A glutamate that follows a proline in a helix is the most distinctive residue of this site, an acid amid largely hydrophobic and basic neighbours. The target is a DNA-binding protein from Opitutaceae, possibly a single domain of it, and the binder is an antibody Fv.

Target sequence: MGLTLGKRTSREGKEMNTPASLPNGDEFLLLPEIAPVLRCSVKTVRRLIQDGKLKSVKIRGRVFVLKSAFHDYFHRIKKTR

Starting design: VH: EVQLVESGAEVKKPGSSVKVSCKASGGSLRNNVTTWVRQAPGQGLEWVGGFAPRFDNTNYAQKFQGRVTITADESTSTAYMELTSLTSEDTAVYYCARYQLGTFDMRIPWGQGTLVTVSS VL: DIQLTQSPSSLSASVGDRVTITCQASQDIDNYLNWYQQKPGKAPNLLIYDASNLSTGVPSRFRGSGSGTDFTFTISSLQPEDIATYYCQQLENTPYTFGQGTRLEIK

Structure prediction before any mutation:
Amino acid sequence: MGLTLGKRTSREGKEMNTPASLPNGDEFLLLPEIAPVLRCSVKTVRRLIQDGKLKSVKIRGRVFVLKSAFHDYFHRIKKTR
Amino acid sequence: EVQLVESGAEVKKPGSSVKVSCKASGGSLRNNVTTWVRQAPGQGLEWVGGFAPRFDNTNYAQKFQGRVTITADESTSTAYMELTSLTSEDTAVYYCARYQLGTFDMRIPWGQGTLVTVSS
Amino acid sequence: DIQLTQSPSSLSASVGDRVTITCQASQDIDNYLNWYQQKPGKAPNLLIYDASNLSTGVPSRFRGSGSGTDFTFTISSLQPEDIATYYCQQLENTPYTFGQGTRLEIK
Repeated sequence: MGLTLGKRTSREGKEMNTPASLPNGDEFLLLPEIAPVLRCSVKTVRRLIQDGKLKSVKIRGRVFVLKSAFHDYFHRIKKTR
Repeated sequence: EVQLVESGAEVKKPGSSVKVSCKASGGSLRNNVTTWVRQAPGQGLEWVGGFAPRFDNTNYAQKFQGRVTITADESTSTAYMELTSLTSEDTAVYYCARYQLGTFDMRIPWGQGTLVTVSS
Repeated sequence: DIQLTQSPSSLSASVGDRVTITCQASQDIDNYLNWYQQKPGKAPNLLIYDASNLSTGVPSRFRGSGSGTDFTFTISSLQPEDIATYYCQQLENTPYTFGQGTRLEIK
């Protein structure tokens, strides 16, 4: 599964703005999506990424967090429902 | 093309409650964050709160804490906002909005708005 | 809470004019600022996200710039259909507050 969305979708002659789906039900999460779950600001999430505490993926210049990476981090630091 | 359709206008008495619905139509069910924004007549936009169903996570503006409950029913693709202990200050149009997940650009479909009038 | 202050609160301009609206945040919000257009009786419509990115389908005469606390929204050549109220919104931290709005009219 390629991270380069344009290579998979450009062969149909249409531009795709959608990240590729991942196997095993993993997903790309936006930073404004996860910051409220952590009860922090997006700036704090970016600092966690910069410090290597939360793994991220960069696609077309935008930063995403894999759902699996977020769950690993969240379980490591505190309990949740 | 996701479209959000809200429930109809309501007239309420002070002290009562209102529950506004927001149904996604023309698209499939998504794990979207649903946001509620209100606008009093002639006034600006005010963020009420949001709900992320995949994380069972709500966030409310402090002024609504304790009076608002935002929920969703994924089987019907419908979000709800309930506001209790209504006063005339709660008279407003209530909008729902949802992030369009899975895109590189940001898209935000909005409902048409639900007028809630609180009068004695 | 992060407060957003827009300037001016209202303005009138002629078709073809360059229009500039500012939004100032009470604290650093990086680039997590959206701009919306709202026409009377309608829901807001997203124009610009992350301070400077044009939402799909939005005309190129709309532009946003800035970061940190000071943000600018510009219409390069005002059109009659641009009569609306414009709002900024920060998405740095909940509650995701809006500016008070700028009402734009055509002379």

Every structure and binding change described here is computed, and none has been checked by experiment. Numbering runs sequentially along each chain and follows no antibody convention.

If light-chain N93->D is introduced, predicted binding improves greatly. The starting design has no reliable placement on the target, whereas this variant settles with the CDR-L3 aspartate against target S41. An acid may suit a region that includes target R39 and K43, although the serine contact alone does not explain so large a gain. This becomes the best design so far.

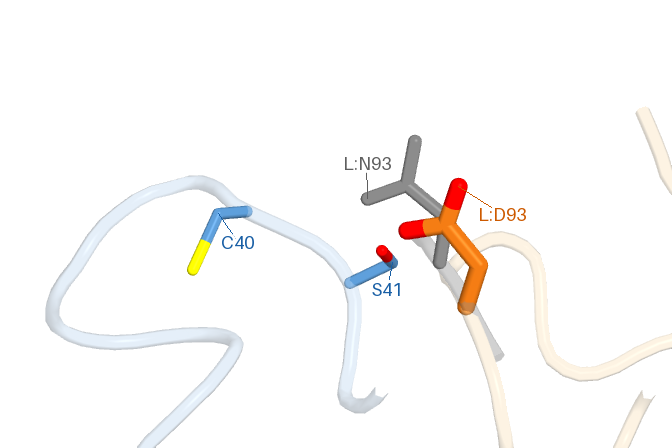
Light-chain N93->D, with the old side chain in gray, the new one in orange, and target C40 and S41 in blue. In every panel, a dashed line is a polar contact in that particular model; a bond that most other predictions lack is treated as absent in the text.

In this model, heavy-chain F55->W with light-chain Y32->F and Y96->L appears to leave binding far worse. Beforehand, heavy-chain F55 rests on target L29, V37 and F70, light-chain Y32 lies against target P32 and V42, and light-chain Y96 hydrogen-bonds to the P32 backbone. Afterwards, no dependable complex emerges. Tryptophan's bulk or the lost tyrosine hydroxyls could be responsible, but their effects cannot be separated. None of these substitutions is kept.

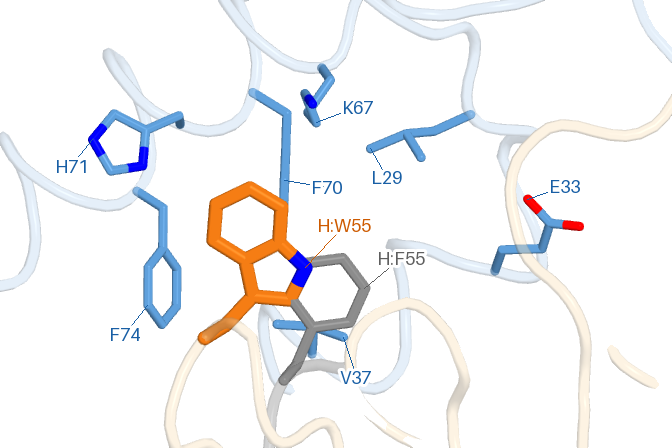
Heavy-chain F55->W among target L29, V37, F70, H71 and F74.

The predicted effect of light-chain Y32->E is negative. The CDR-L1 glutamate still meets target V42 and forms a salt bridge with R46, while light-chain D28 and D30 pair with target K43. Contact with target P32 disappears, however, suggesting that the new charge pairs do not make up for a ring lying against proline. The tyrosine stays.

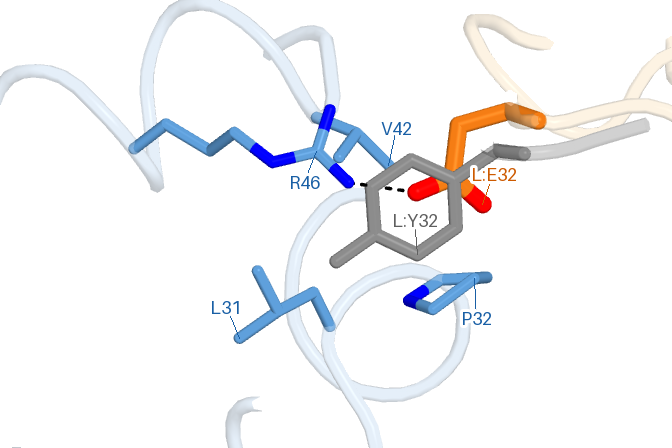
Light-chain Y32->E beside target P32, V42 and R46.

If heavy-chain T103->S and light-chain D93->N are introduced, the computed verdict is a large impairment. Heavy-chain T103 touches target N17 and bonds through its backbone to R62, but the variant can no longer be placed with confidence. Serine lacks threonine's methyl group, yet restoring the starting asparagine is the likelier cause, given how much the aspartate helps. Both substitutions are dropped.

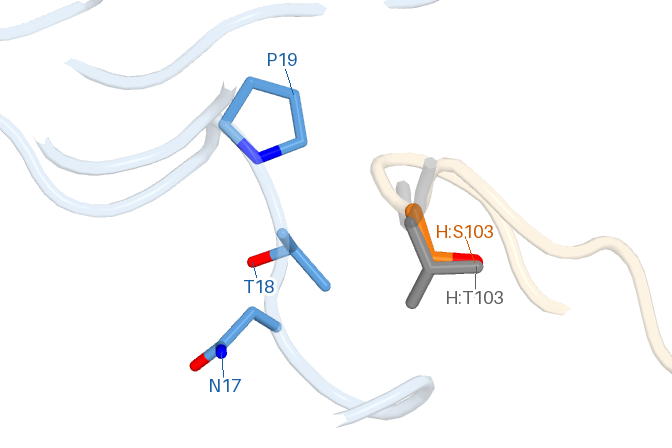
Heavy-chain T103->S near target N17, T18 and P19.

In this model, heavy-chain F104->I with light-chain Y96->H appears to improve binding. In CDR-H3, isoleucine keeps the contacts with target T18, I59 and F64, trades P19 and R60 for F28, and gains a backbone hydrogen bond to R62. The histidine loses tyrosine's hydrogen bond and only grazes target P32 and P36.

Elsewhere, heavy-chain N31 bonds to target E27 and light-chain Y32 to target R46, while heavy-chain F55 leaves target L29 and light-chain E92 leaves target K43. The smaller, branched isoleucine may seat its loop better, though neither substitution is tested alone. Both are carried forward.

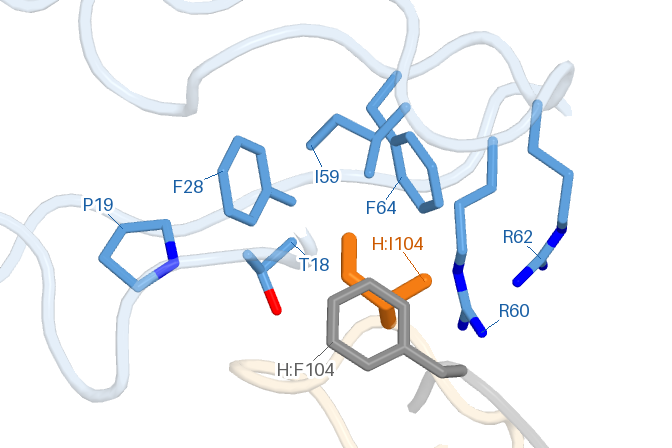
Heavy-chain F104->I with target T18, F28, I59, R62 and F64.

The modelled effect of heavy-chain T58->V is roughly neutral. The CDR-H2 threonine makes a backbone hydrogen bond to target R39, while the similarly shaped valine has no lasting contact. That bond seems to contribute little, and the best design so far is unchanged.

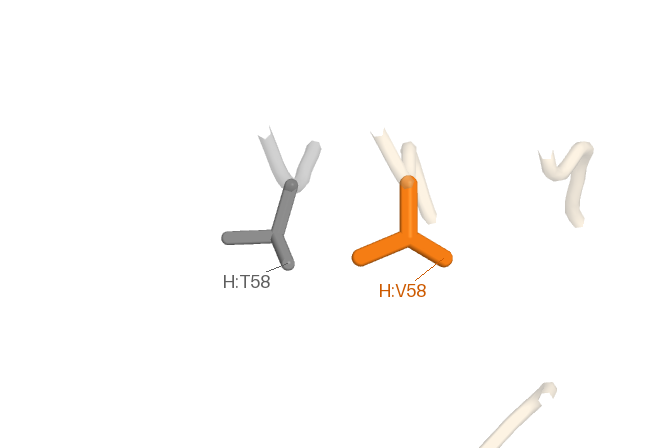
Heavy-chain T58->V, with no target residue close enough to draw.

If heavy-chain N57->D and D105->I are introduced with light-chain Y49->K, binding is expected to suffer greatly. Heavy-chain D57 stays on target V37 and adds a salt bridge to R39. However, heavy-chain position 105 loses its faint contact with target R60 and R62, and light-chain position 49 no longer rests against R62. The binder shifts, and heavy-chain I104 loses its bond to the same arginine. Putting lysine near target R62 while removing an acid plausibly disturbs this basic patch, but the blame cannot be apportioned. The variant is discarded.

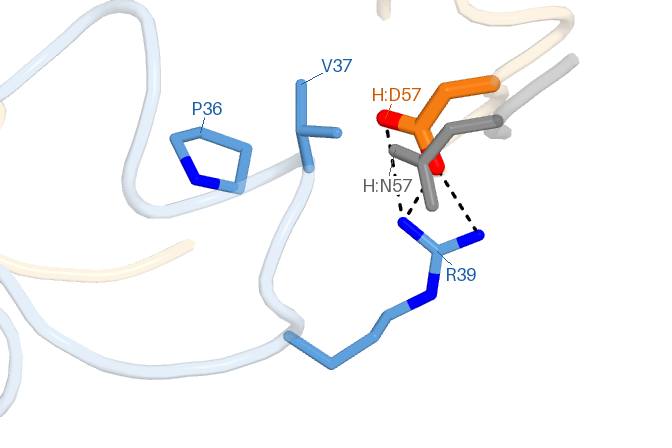
Heavy-chain N57->D next to target P36, V37 and R39.

In this model, light-chain Y32->H appears to weaken binding. Histidine preserves the contact with target V42 and the hydrogen bond to R46, but loses P32. Glutamate gives up the same contact, which supports the inference that tyrosine's larger ring is useful for covering the proline. The histidine is not kept.

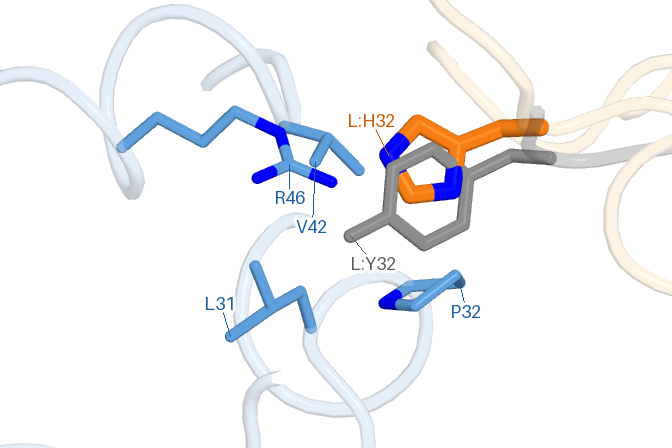
Light-chain Y32->H beside target P32, V42 and R46.

The predicted effect of heavy-chain T58->A is about neutral. The backbone hydrogen bond to target R39 gives way to a glancing contact, and heavy-chain T103 gains contact with target N17. Like valine, alanine suggests a tolerant position, and threonine remains.

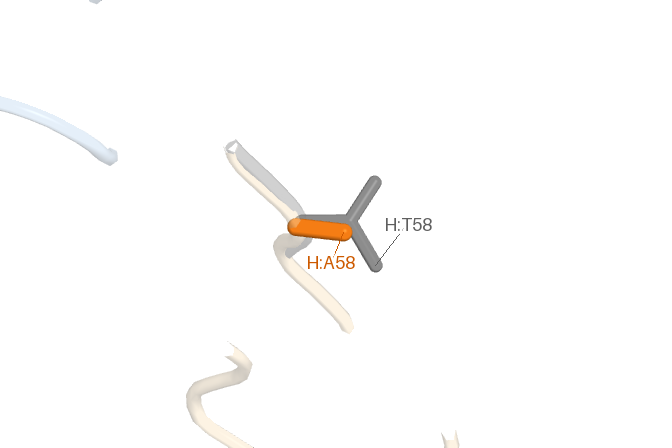
Heavy-chain T58->A, with the old binder laid onto the new pose and no target residue near enough to draw.

If heavy-chain F55->Y is introduced, the computed verdict is an improvement. The CDR-H2 ring still sits on target V37 and F70, but now also reaches H71 and F74 and hydrogen-bonds to H71. Tyrosine seems well matched to a hydrophobic patch with a polar partner at its edge, even though heavy-chain N31 loses its bond to target E27. This variant becomes the best design so far.

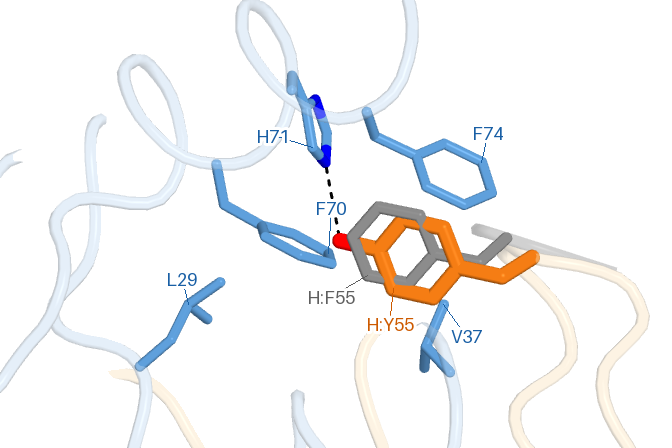
Heavy-chain F55->Y among target V37, F70, H71 and F74.

In this model, heavy-chain M106->E appears to make binding worse. Methionine only brushes target L30, and glutamate only brushes R62, so the direct contacts explain little. Neighbouring heavy-chain D105 loses a salt bridge to target R60, hinting that the added acid unsettles CDR-H3. Methionine is retained.

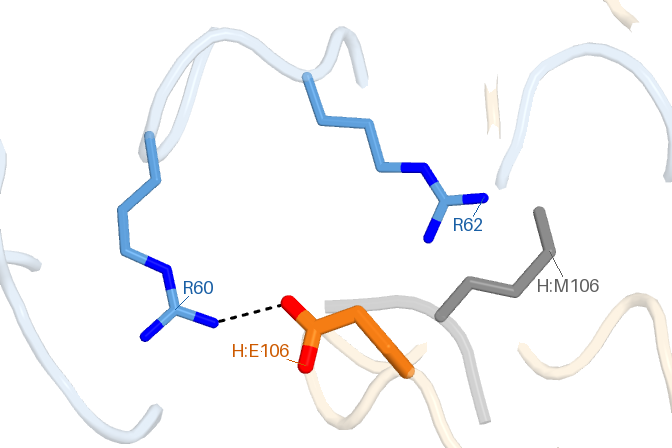
Heavy-chain M106->E near target R60 and R62, with the old binder laid onto the new pose.

The predicted effect of heavy-chain A52->I and Y99->K together with light-chain Y32->E is positive. Heavy-chain Y99 has no steady partner, whereas lysine forms a salt bridge with target E33, the helical glutamate. Heavy-chain I52 skims target E33 and V37, where alanine skims only V37. Light-chain E32 again gives up target P32, keeps V42 and forms a salt bridge with R46.

Around them, heavy-chain R54 pairs with target E27, heavy-chain N59 bonds to target R39, and the heavy-chain G102 backbone bonds to target E33. Some packing on target F28, I59 and F74 is lost. Since light-chain Y32->E is unfavourable alone in an earlier background, engaging target E33 is a plausible source of the gain, though no variant isolates it. All three substitutions are carried forward.

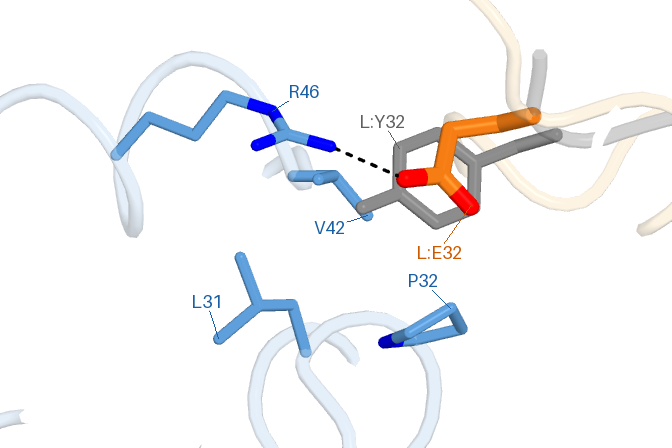
Light-chain Y32->E with target L31, P32, V42 and R46.

If light-chain D30->S is introduced, predicted binding hardly changes. Salt bridges to target K43 and R46 give way to a slight touch on R46, while light-chain T56 gains a bond to the backbone of target E15. Nearby light-chain D28 and E32 may supply enough negative charge. The serine is not adopted.

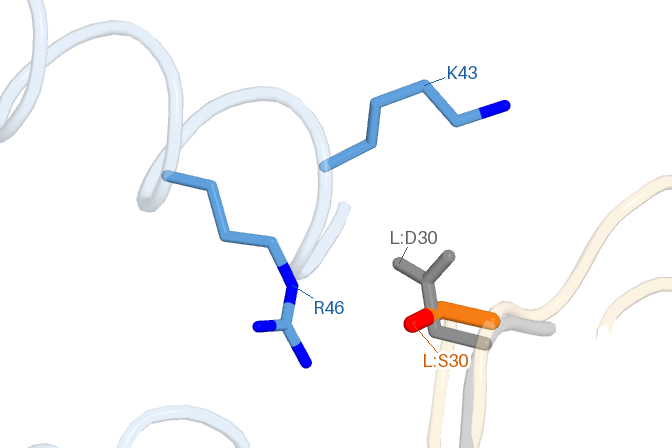
Light-chain D30->S beside target K43 and R46.

In this model, light-chain D30->W appears to leave binding no better or worse. Tryptophan lies against target K43 and R46 in place of the salt bridges. Light-chain D28 loses target K43, light-chain E92 pairs with target R46, and light-chain E32 moves from target V42 to P32. These exchanges may cancel out, and aspartate stays.

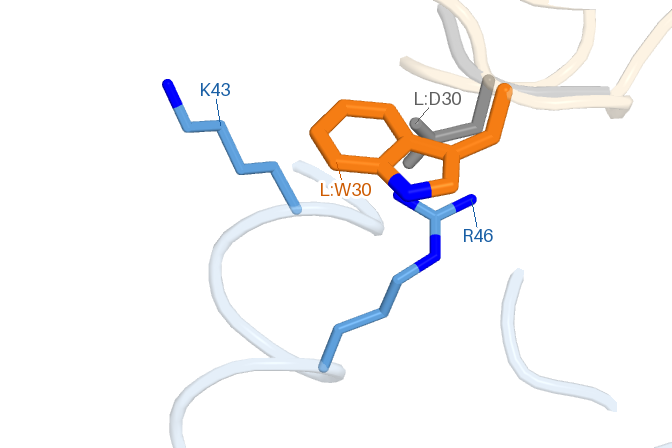
Light-chain D30->W beside target K43 and R46.

The computed effect of light-chain N53->T is essentially neutral. The CDR-L2 asparagine hydrogen-bonds to target R62, while threonine finds no consistent partner. That bond appears dispensable, and the substitution is not taken up.

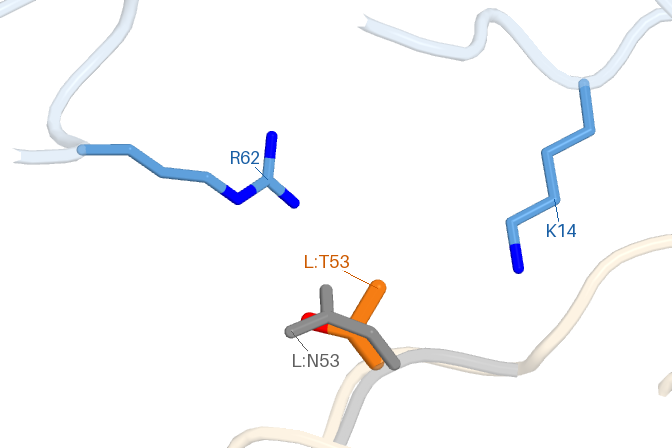
Light-chain N53->T near target K14 and R62.

The best design overall carries heavy-chain A52->I, F55->Y, Y99->K and F104->I, with light-chain Y32->E, N93->D and Y96->H. It has a confidently modelled interface and is predicted to bind far better than the start.

Final design: VH: EVQLVESGAEVKKPGSSVKVSCKASGGSLRNNVTTWVRQAPGQGLEWVGGFIPRYDNTNYAQKFQGRVTITADESTSTAYMELTSLTSEDTAVYYCARKQLGTIDMRIPWGQGTLVTVSS VL: DIQLTQSPSSLSASVGDRVTITCQASQDIDNELNWYQQKPGKAPNLLIYDASNLSTGVPSRFRGSGSGTDFTFTISSLQPEDIATYYCQQLEDTPHTFGQGTRLEIK

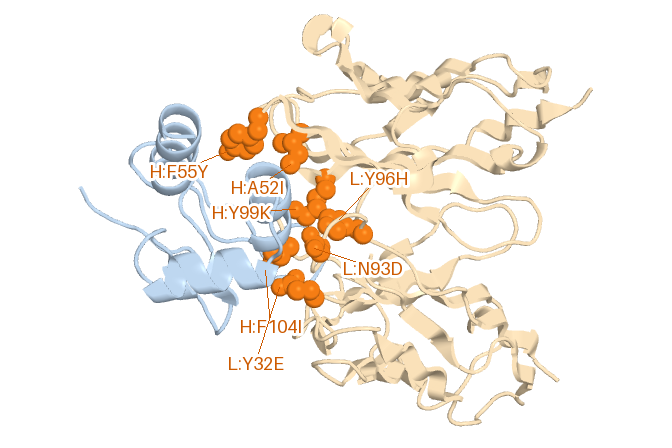
The whole final complex, with the target in pale blue, the binder in pale orange, and side chains that differ from the start as orange spheres.

Against this target, the predictions most clearly favor aspartate at light-chain 93, beside target S41, and tyrosine at heavy-chain 55, where it covers target V37 and F70 and bonds to H71. With less certainty, because each arrives with other substitutions, they favor a branched hydrophobic side chain at heavy-chain 104 against target F64, and lysine at heavy-chain 99 opposite target E33. Acids in CDR-L1 complement target K43 and R46, although light-chain 30 tolerates other chemistry, as do light-chain 53 and heavy-chain 58.

The predictions argue against glutamate at heavy-chain 106, and against replacing light-chain Y32 with histidine or glutamate as a lone change. They also suggest caution over restoring asparagine at light-chain 93, or adding positive charge while removing contacts around target R62. A new salt bridge is best judged together with the packing that is given up to make it.